# Nanobody design against a Campylobacterota nucleotidyl transferase domain protein

The target was a polymerase nucleotidyl transferase domain-containing protein from Campylobacterota.

Target sequence: MPDKNQILSTLRAYKEEYGNRYGIEEIGIFGSYARGDAKEDSDVDIFLKLRHSNLFLLSRIRIELEELLGIHTDLVQLRERMNQSLKKHIEQEAISA

Starting nanobody, numbered sequentially: QVQLQESGGGLVQPGGSLRLSCAASGSFFIILRMGWYRQVPGKERELVATIDIGDSTNFADSARGRFTISRGNAKNTVYLQMNNLKPEDTAVYYCWSAFSGGGLRETWGQGTQVTVSS

Predicted structure:
Amino acid sequence: MPDKNQILSTLRAYKEEYGNRYGIEEIGIFGSYARGDAKEDSDVDIFLKLRHSNLFLLSRIRIELEELLGIHTDLVQLRERMNQSLKKHIEQEAISA
Amino acid sequence: QVQLQESGGGLVQPGGSLRLSCAASGSFFIILRMGWYRQVPGKERELVATIDIGDSTNFADSARGRFTISRGNAKNTVYLQMNNLKPEDTAVYYCWSAFSGGGLRETWGQGTQVTVSS
Repeated sequence: MPDKNQILSTLRAYKEEYGNRYGIEEIGIFGSYARGDAKEDSDVDIFLKLRHSNLFLLSRIRIELEELLGIHTDLVQLRERMNQSLKKHIEQEAISA
Repeated sequence: QVQLQESGGGLVQPGGSLRLSCAASGSFFIILRMGWYRQVPGKERELVATIDIGDSTNFADSARGRFTISRGNAKNTVYLQMNNLKPEDTAVYYCWSAFSGGGLRETWGQGTQVTVSS
């Protein structure tokens, strides 16, 4: 299983390789992997900022990241209009790749 | 580090076919994209084809319609099927990979010669 640094390194490489194509402005982790308390069966919680929101693109990115990381991955797009409690929670823990 | 091993090059007549293979090996790497470039002596290395995660492909105009690119089941192997080969396809073909290794990294194979001549 990849550790925190391997996850961040992979997200950085992903953004560098695919970011312009997909319009990724920022990508990183939050949740248990960001806090350093992830367990063997923990999901990787990933946040991203996109230039243009698109449900098909979000689904594609999640599937690709799960394939790359080999871990179940939850993907949350940070938007101006979203649940503000969730947004604040993510931003407090966020580690950008 | 990631090492790339090519195979499948050789001499073939015009109109013939060749299949190039490339296997990636090493420790602690994650492949983001693989592909093939080629180089004629005295010219810059040029793209032939790439395949990314999710199996999306990209081809140079000179290869489109004649070549196909695919990944093996282990996803660390890439194949280039070259059909209807022409003398202008003569070149050294290099396997190339973009991978994760402390950020985005890339590496090249040593190259395999493809010669198309009657």

All structures and binding outcomes here are computed predictions, and none has been measured.

## Round 1: F28→M + R33→G

In the binder's CDR1, F28 grazed target Q6, while R33 formed a salt bridge with target E17 and lay near the like-charged target R21. The variant was far inferior by the score and had no reliable pose. Losing the salt bridge may have hurt, though neither swap was tested alone.

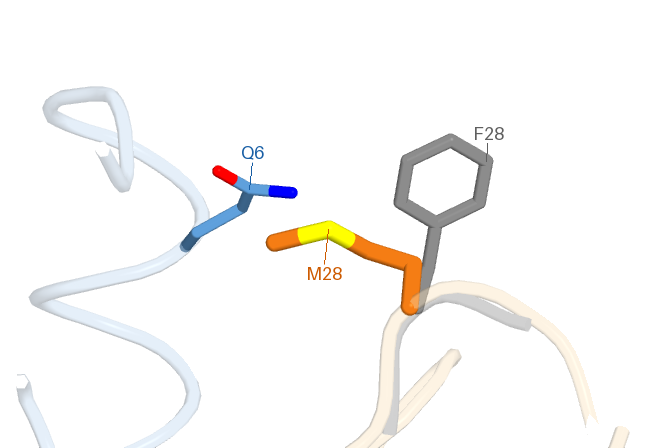
F28→M near target Q6, overlaid on the parent pose, with the old side chain gray, the new one orange and target residues blue. Throughout, dashed lines are the polar contacts of just the one model drawn; the text counts only contacts that most of the models share.

## Round 2: L32→P

CDR1 residue L32 packed against target A13, Y14, Y18 and L68, and its backbone hydrogen-bonded to Y18. Proline was predicted to be strongly deleterious, and no credible complex emerged. It has less hydrophobic reach, lacks an amide hydrogen and constrains the backbone, any of which could have disrupted this contact.

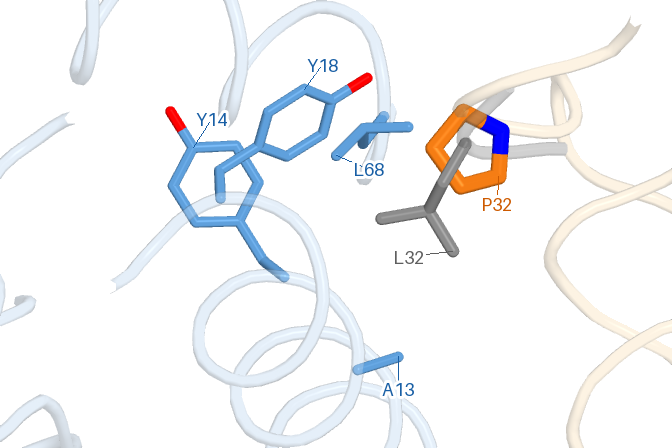
L32→P on the parent pose, with target A13, Y14, Y18 and L68.

## Round 3: I31→V + S100→P

I31 in CDR1 brushed target L68, and S100 in CDR3 lightly touched target S9, T10 and A13. The pair underperformed in silico, leaving the pose uncertain. Such light contacts explained little, although proline may have distorted CDR3.

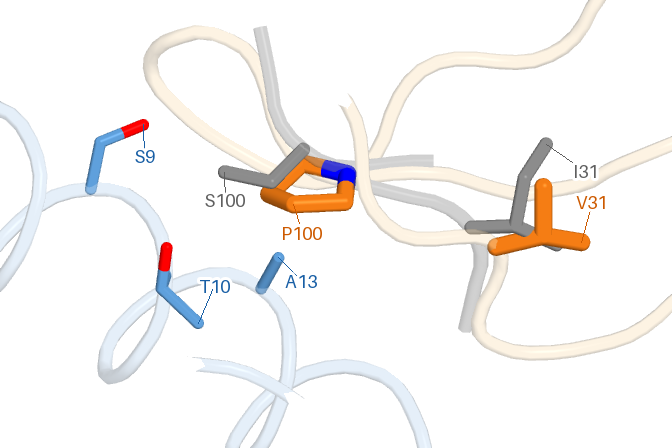
S100→P and I31→V, with target S9, T10 and A13.

## Round 4: I30→V

I30 in CDR1 rested on target T10 and L68. Valine was superior by the score and entered the parent sequence. It kept both contacts, while the binder's framework K75 lost its salt bridge to target E67. The contacts did not explain the gain, but a side chain one carbon smaller may have fitted more comfortably.

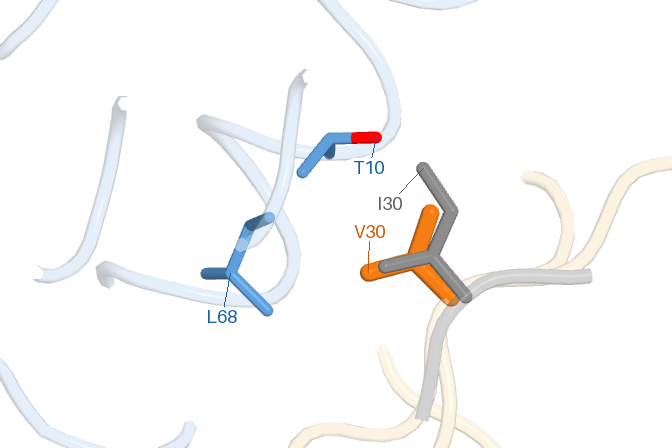
I30→V beside target T10 and L68.

## Round 5: V30→L + L32→S + L104→P

The binder's V30 touched target T10 and L68, and its L32 lay against target A13, Y14, E17 and Y18. In CDR3, L104 packed on target A13, E16 and E17, with a backbone hydrogen bond to E16. This combination underperformed badly in silico and could not be placed with confidence. Removing both established leucines probably cost much of the nonpolar packing.

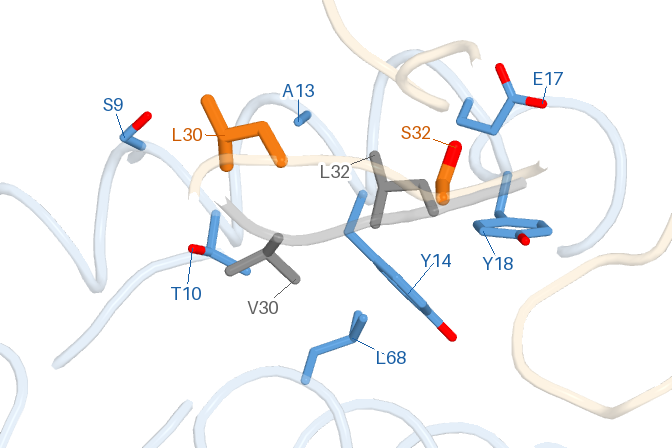
L32→S and V30→L on the parent pose, with target T10, A13, Y14, Y18 and L68.

## Round 6: I31→P + G102→Y + L104→I

Binder I31 skimmed target L68, the backbone of CDR3 residue G102 hydrogen-bonded to target S9, and binder L104 covered target A13, E16 and E17. Together the swaps were predicted to be highly deleterious, with no dependable pose. All three narrowed the backbone's options, which may have reshaped the loops.

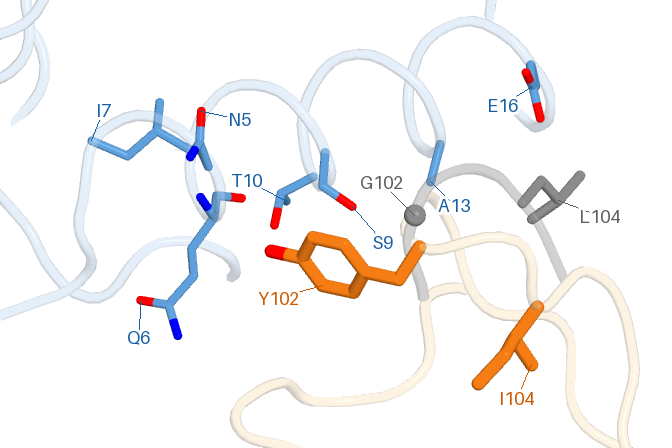
G102→Y and L104→I on the parent pose, with target S9, A13 and E16.

## Round 7: L32→D + S100→R + L104→S

The binder's L32 and L104 both packed on target A13 and E17 and their neighbors, while its S100 hydrogen-bonded to the side chain and backbone of target S9. The result was far inferior by the score, and its placement was unresolved. Aspartate would have put a negative charge on a largely nonpolar patch beside target E17, one of several plausible causes.

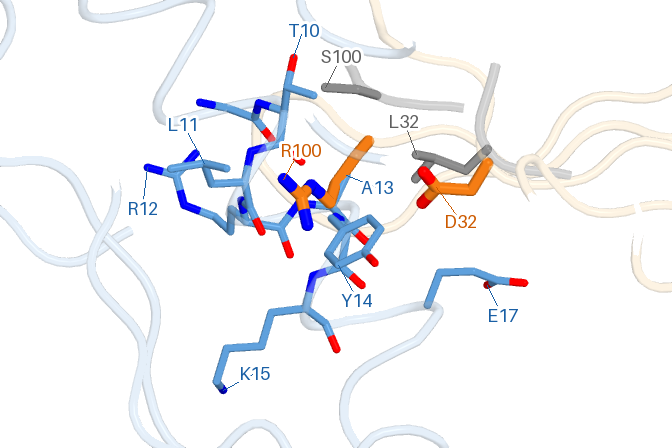
S100→R and L32→D on the parent pose, with target S9, A13, Y14 and E17.

## Round 8: L32→M + G102→L + G103→I

Binder L32 sat against the target helix at A13, Y14, E17 and Y18, and CDR3 glycines G102 and G103 each made a backbone hydrogen bond to target S9. The variant greatly underperformed in silico and yielded no trustworthy pose. Methionine preserved hydrophobicity, so suspicion fell on the lost glycines, whose small size may have let the loop approach the helix. The methionine could not be cleared, however.

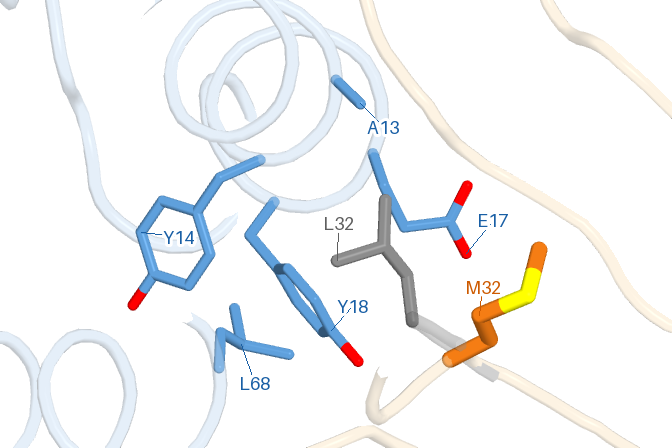
L32→M on the parent pose, with target A13, Y14, E17, Y18 and L68.

## Round 9: F28→W + L104→Q

Binder F28 only just reached target Q6, whereas binder L104 packed on target A13, E16 and E17. The pair outperformed the parent sequence in silico, and both swaps were kept.

W28 packed on target P2 and Q6, but Q104 made no stable contact, and the binder's G102 and G103 lost their bonds to target S9. Binder R105 gained a salt bridge to target E16, and binder R33 a hydrogen bond to the target's E17 backbone. The larger ring and new polar contacts may have outweighed the losses.

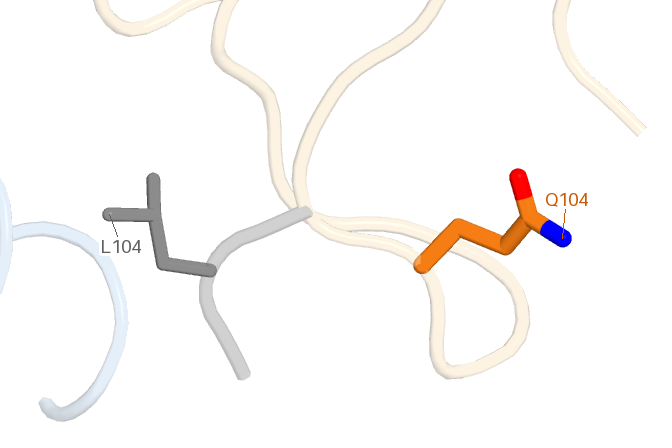
L104→Q, with the old binder overlaid on the new pose and no target residue near enough to draw.

## Round 10: W28→F + I53→V

Binder W28 lay on target P2 and Q6. I53 in CDR2 packed on target Y18, E64 and L68, with a backbone hydrogen bond to Y18. The combination was predicted to be neutral, so the parent sequence stayed. F28 merely grazed Q6, while V53 kept the isoleucine's contacts and added target E67, which also formed a salt bridge with framework R71. A loss at one site may have offset a gain at the other.

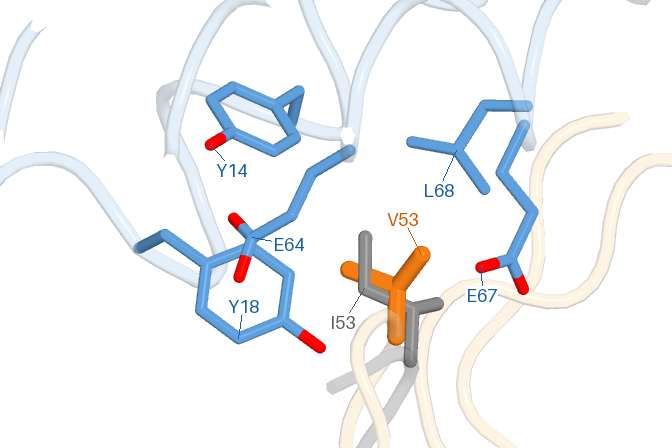
I53→V among target Y14, Y18, E64, E67 and L68.

## Round 11: V30→G + L32→F

Binder V30 touched target L68, which binder L32 also contacted along with target A13, Y14, E17 and Y18. By the score the variant was far inferior, and no convincing pose was found. Glycine removed a packing side chain, and the rigid phenyl ring may have been too bulky for the leucine's site.

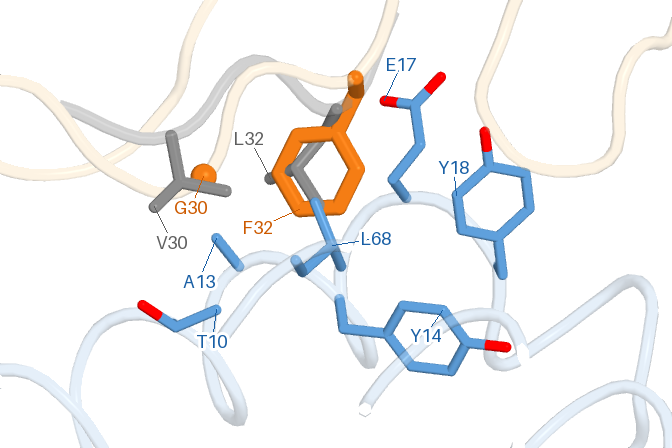
L32→F and V30→G, with target T10, A13, Y14, Y18 and L68.

## Round 12: W28→T + V30→L + S100→V

On the binder, W28 packed on target P2 and Q6, V30 met target L68, and S100 hydrogen-bonded to target S9. The swaps were predicted to be severely deleterious, with no settled binding mode. Losing the aromatic ring or the serine hydroxyl could have been responsible, as could crowding at position 30.

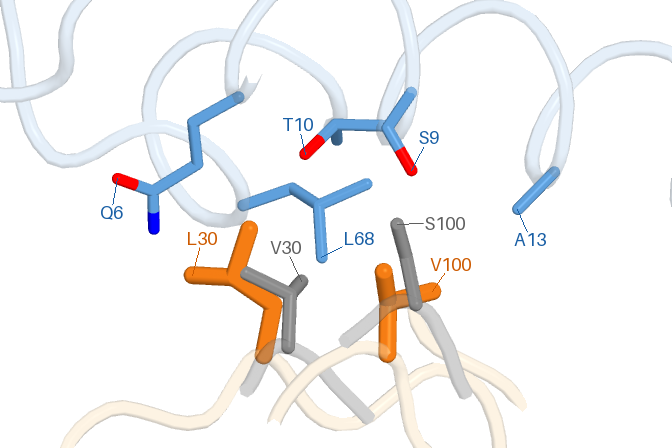
S100→V and V30→L, with target Q6, S9, T10, A13 and L68.

## Round 13: F29→L + I53→V + Q104→L

Neither F29 in CDR1 nor Q104 in CDR3 had a lasting target contact, while binder I53 packed on target Y18, E64 and L68. The variant outperformed by a wide margin in silico and became the parent sequence.

L104 regained its packing on target A13, E16 and E17 and its backbone bond to E16. V53 added target E67 but lacked the backbone bond to target Y18, and L29 made no steady contact. Binder D52 now hydrogen-bonded to Y18, despite nearing the like-charged E17, and binder R71 paired with E67. The bonds gained by binder R33 and R105 in round 9 disappeared. Having L104 and W28 together may have secured more of the helix, though no single swap could be credited.

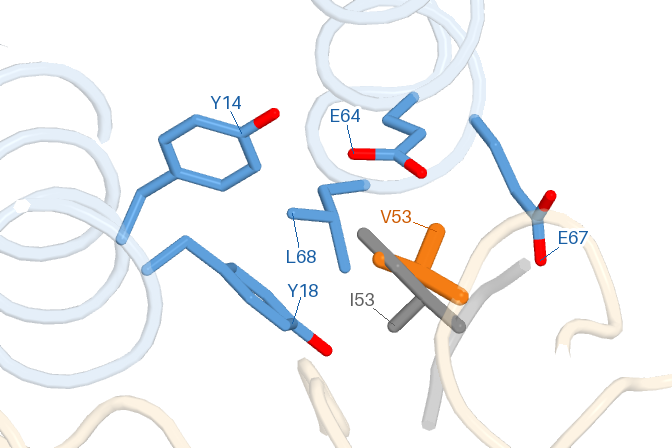
I53→V with target Y14, Y18, E64, E67 and L68.

## Round 14: W28→S

Binder W28 packed against target P2 and Q6. Serine alone was far inferior by the score. The nanobody adopted a different pose, in which S28 brushed target R21. This suggested that a large side chain here helped hold the binder's orientation.

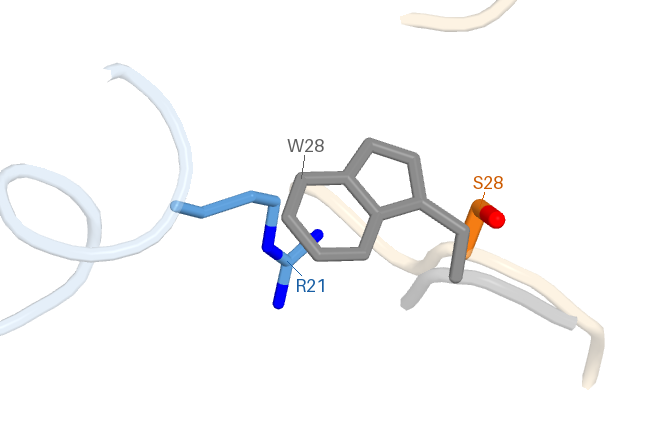
W28→S near target R21, with the old binder overlaid on the new pose.

## Round 15: L32→Y + V53→I

The binder's L32 and V53 shared target Y18 and L68, with L32 also reaching target A13, Y14 and E17, and V53 reaching target E64 and E67. A strongly deleterious effect was predicted, and the pose was unreliable. Because earlier parents had accommodated I53, the bulky tyrosine was the likelier cause.

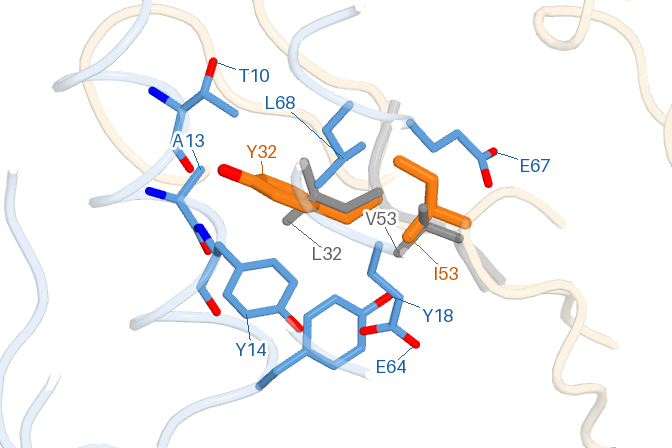
L32→Y and V53→I on the parent pose, with target Y14, Y18, E64, E67 and L68.

## Round 16: W28→K + R33→Y + G103→Q

Binder W28 contacted target P2 and Q6, binder R33 paired with target E17, and the binder's G103 backbone bonded to target S9. In silico the variant underperformed heavily, without a well-defined complex. It gave up an aromatic contact, a salt bridge and glycine's flexibility at once, so their costs could not be separated.

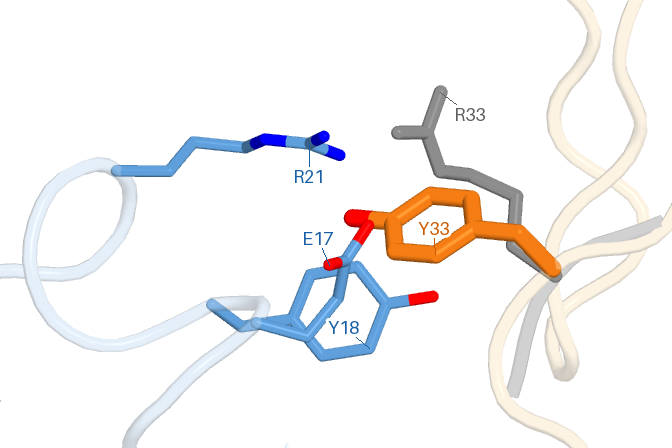
R33→Y on the parent pose, with target E17, Y18 and R21.

## Round 17: L104→F

Binder L104 packed on target A13, E16 and E17, with a backbone hydrogen bond to E16. Phenylalanine was predicted to be strongly deleterious. It touched the same residues but lost that bond, and the binder's L32 packing and D52 hydrogen bond to target Y18 also vanished. Binder V53 gained a backbone bond to Y18 and binder K75 a salt bridge to target E67, evidently without compensating. The ring may have nudged the whole interface out of register.

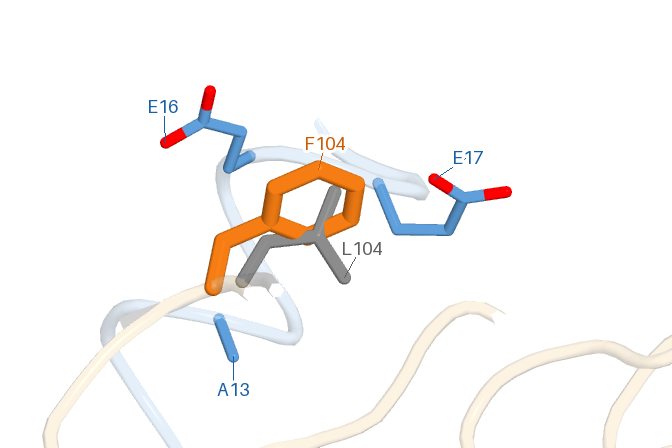
L104→F against target A13, E16 and E17.

## The final design

The best design came from round 13 and carried F28→W + F29→L + I30→V + I53→V. It was far superior to the start by the score, with a confidently predicted interface.

Final sequence: QVQLQESGGGLVQPGGSLRLSCAASGSWLVILRMGWYRQVPGKERELVATIDVGDSTNFADSARGRFTISRGNAKNTVYLQMNNLKPEDTAVYYCWSAFSGGGLRETWGQGTQVTVSS

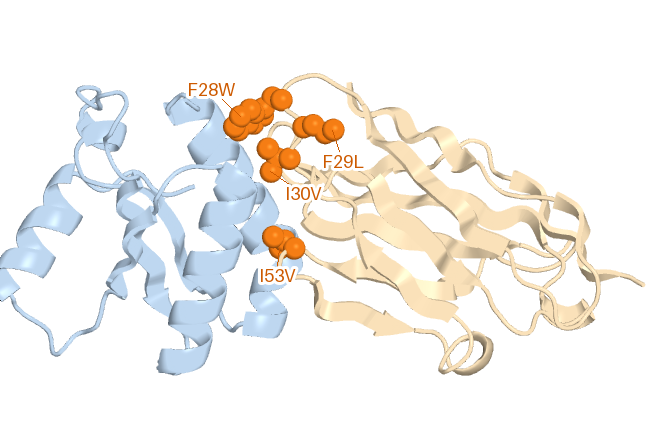
The final complex, with the target pale blue, the binder pale orange and side chains that differ from the start as orange spheres.

## What the predictions favored

The predictions favored compact aliphatic binder residues on the target's helical face: leucine at 32 against A13, Y14, Y18 and L68, valine at 30 against L68, and valine or isoleucine at 53 against Y18, E64 and L68. Leucine at 104 covered target A13, E16 and E17, though glutamine was tolerated alongside W28. Position 28 suited a large aromatic, with tryptophan reaching target P2 and Q6.

Polar contacts surrounded this core. Binder R33, D52 and R71 paired with target E17, R21 and E67, respectively, and binder S56 hydrogen-bonded to target R60. The binder's S100, G102 and G103 held target S9.

The clearest things to avoid were proline at 32, serine at 28 and phenylalanine at 104, each predicted to be strongly deleterious alone. Every other replacement of binder L32 also underperformed, as did those of R33, S100, G102 and G103, but only in combinations, which made that evidence weaker.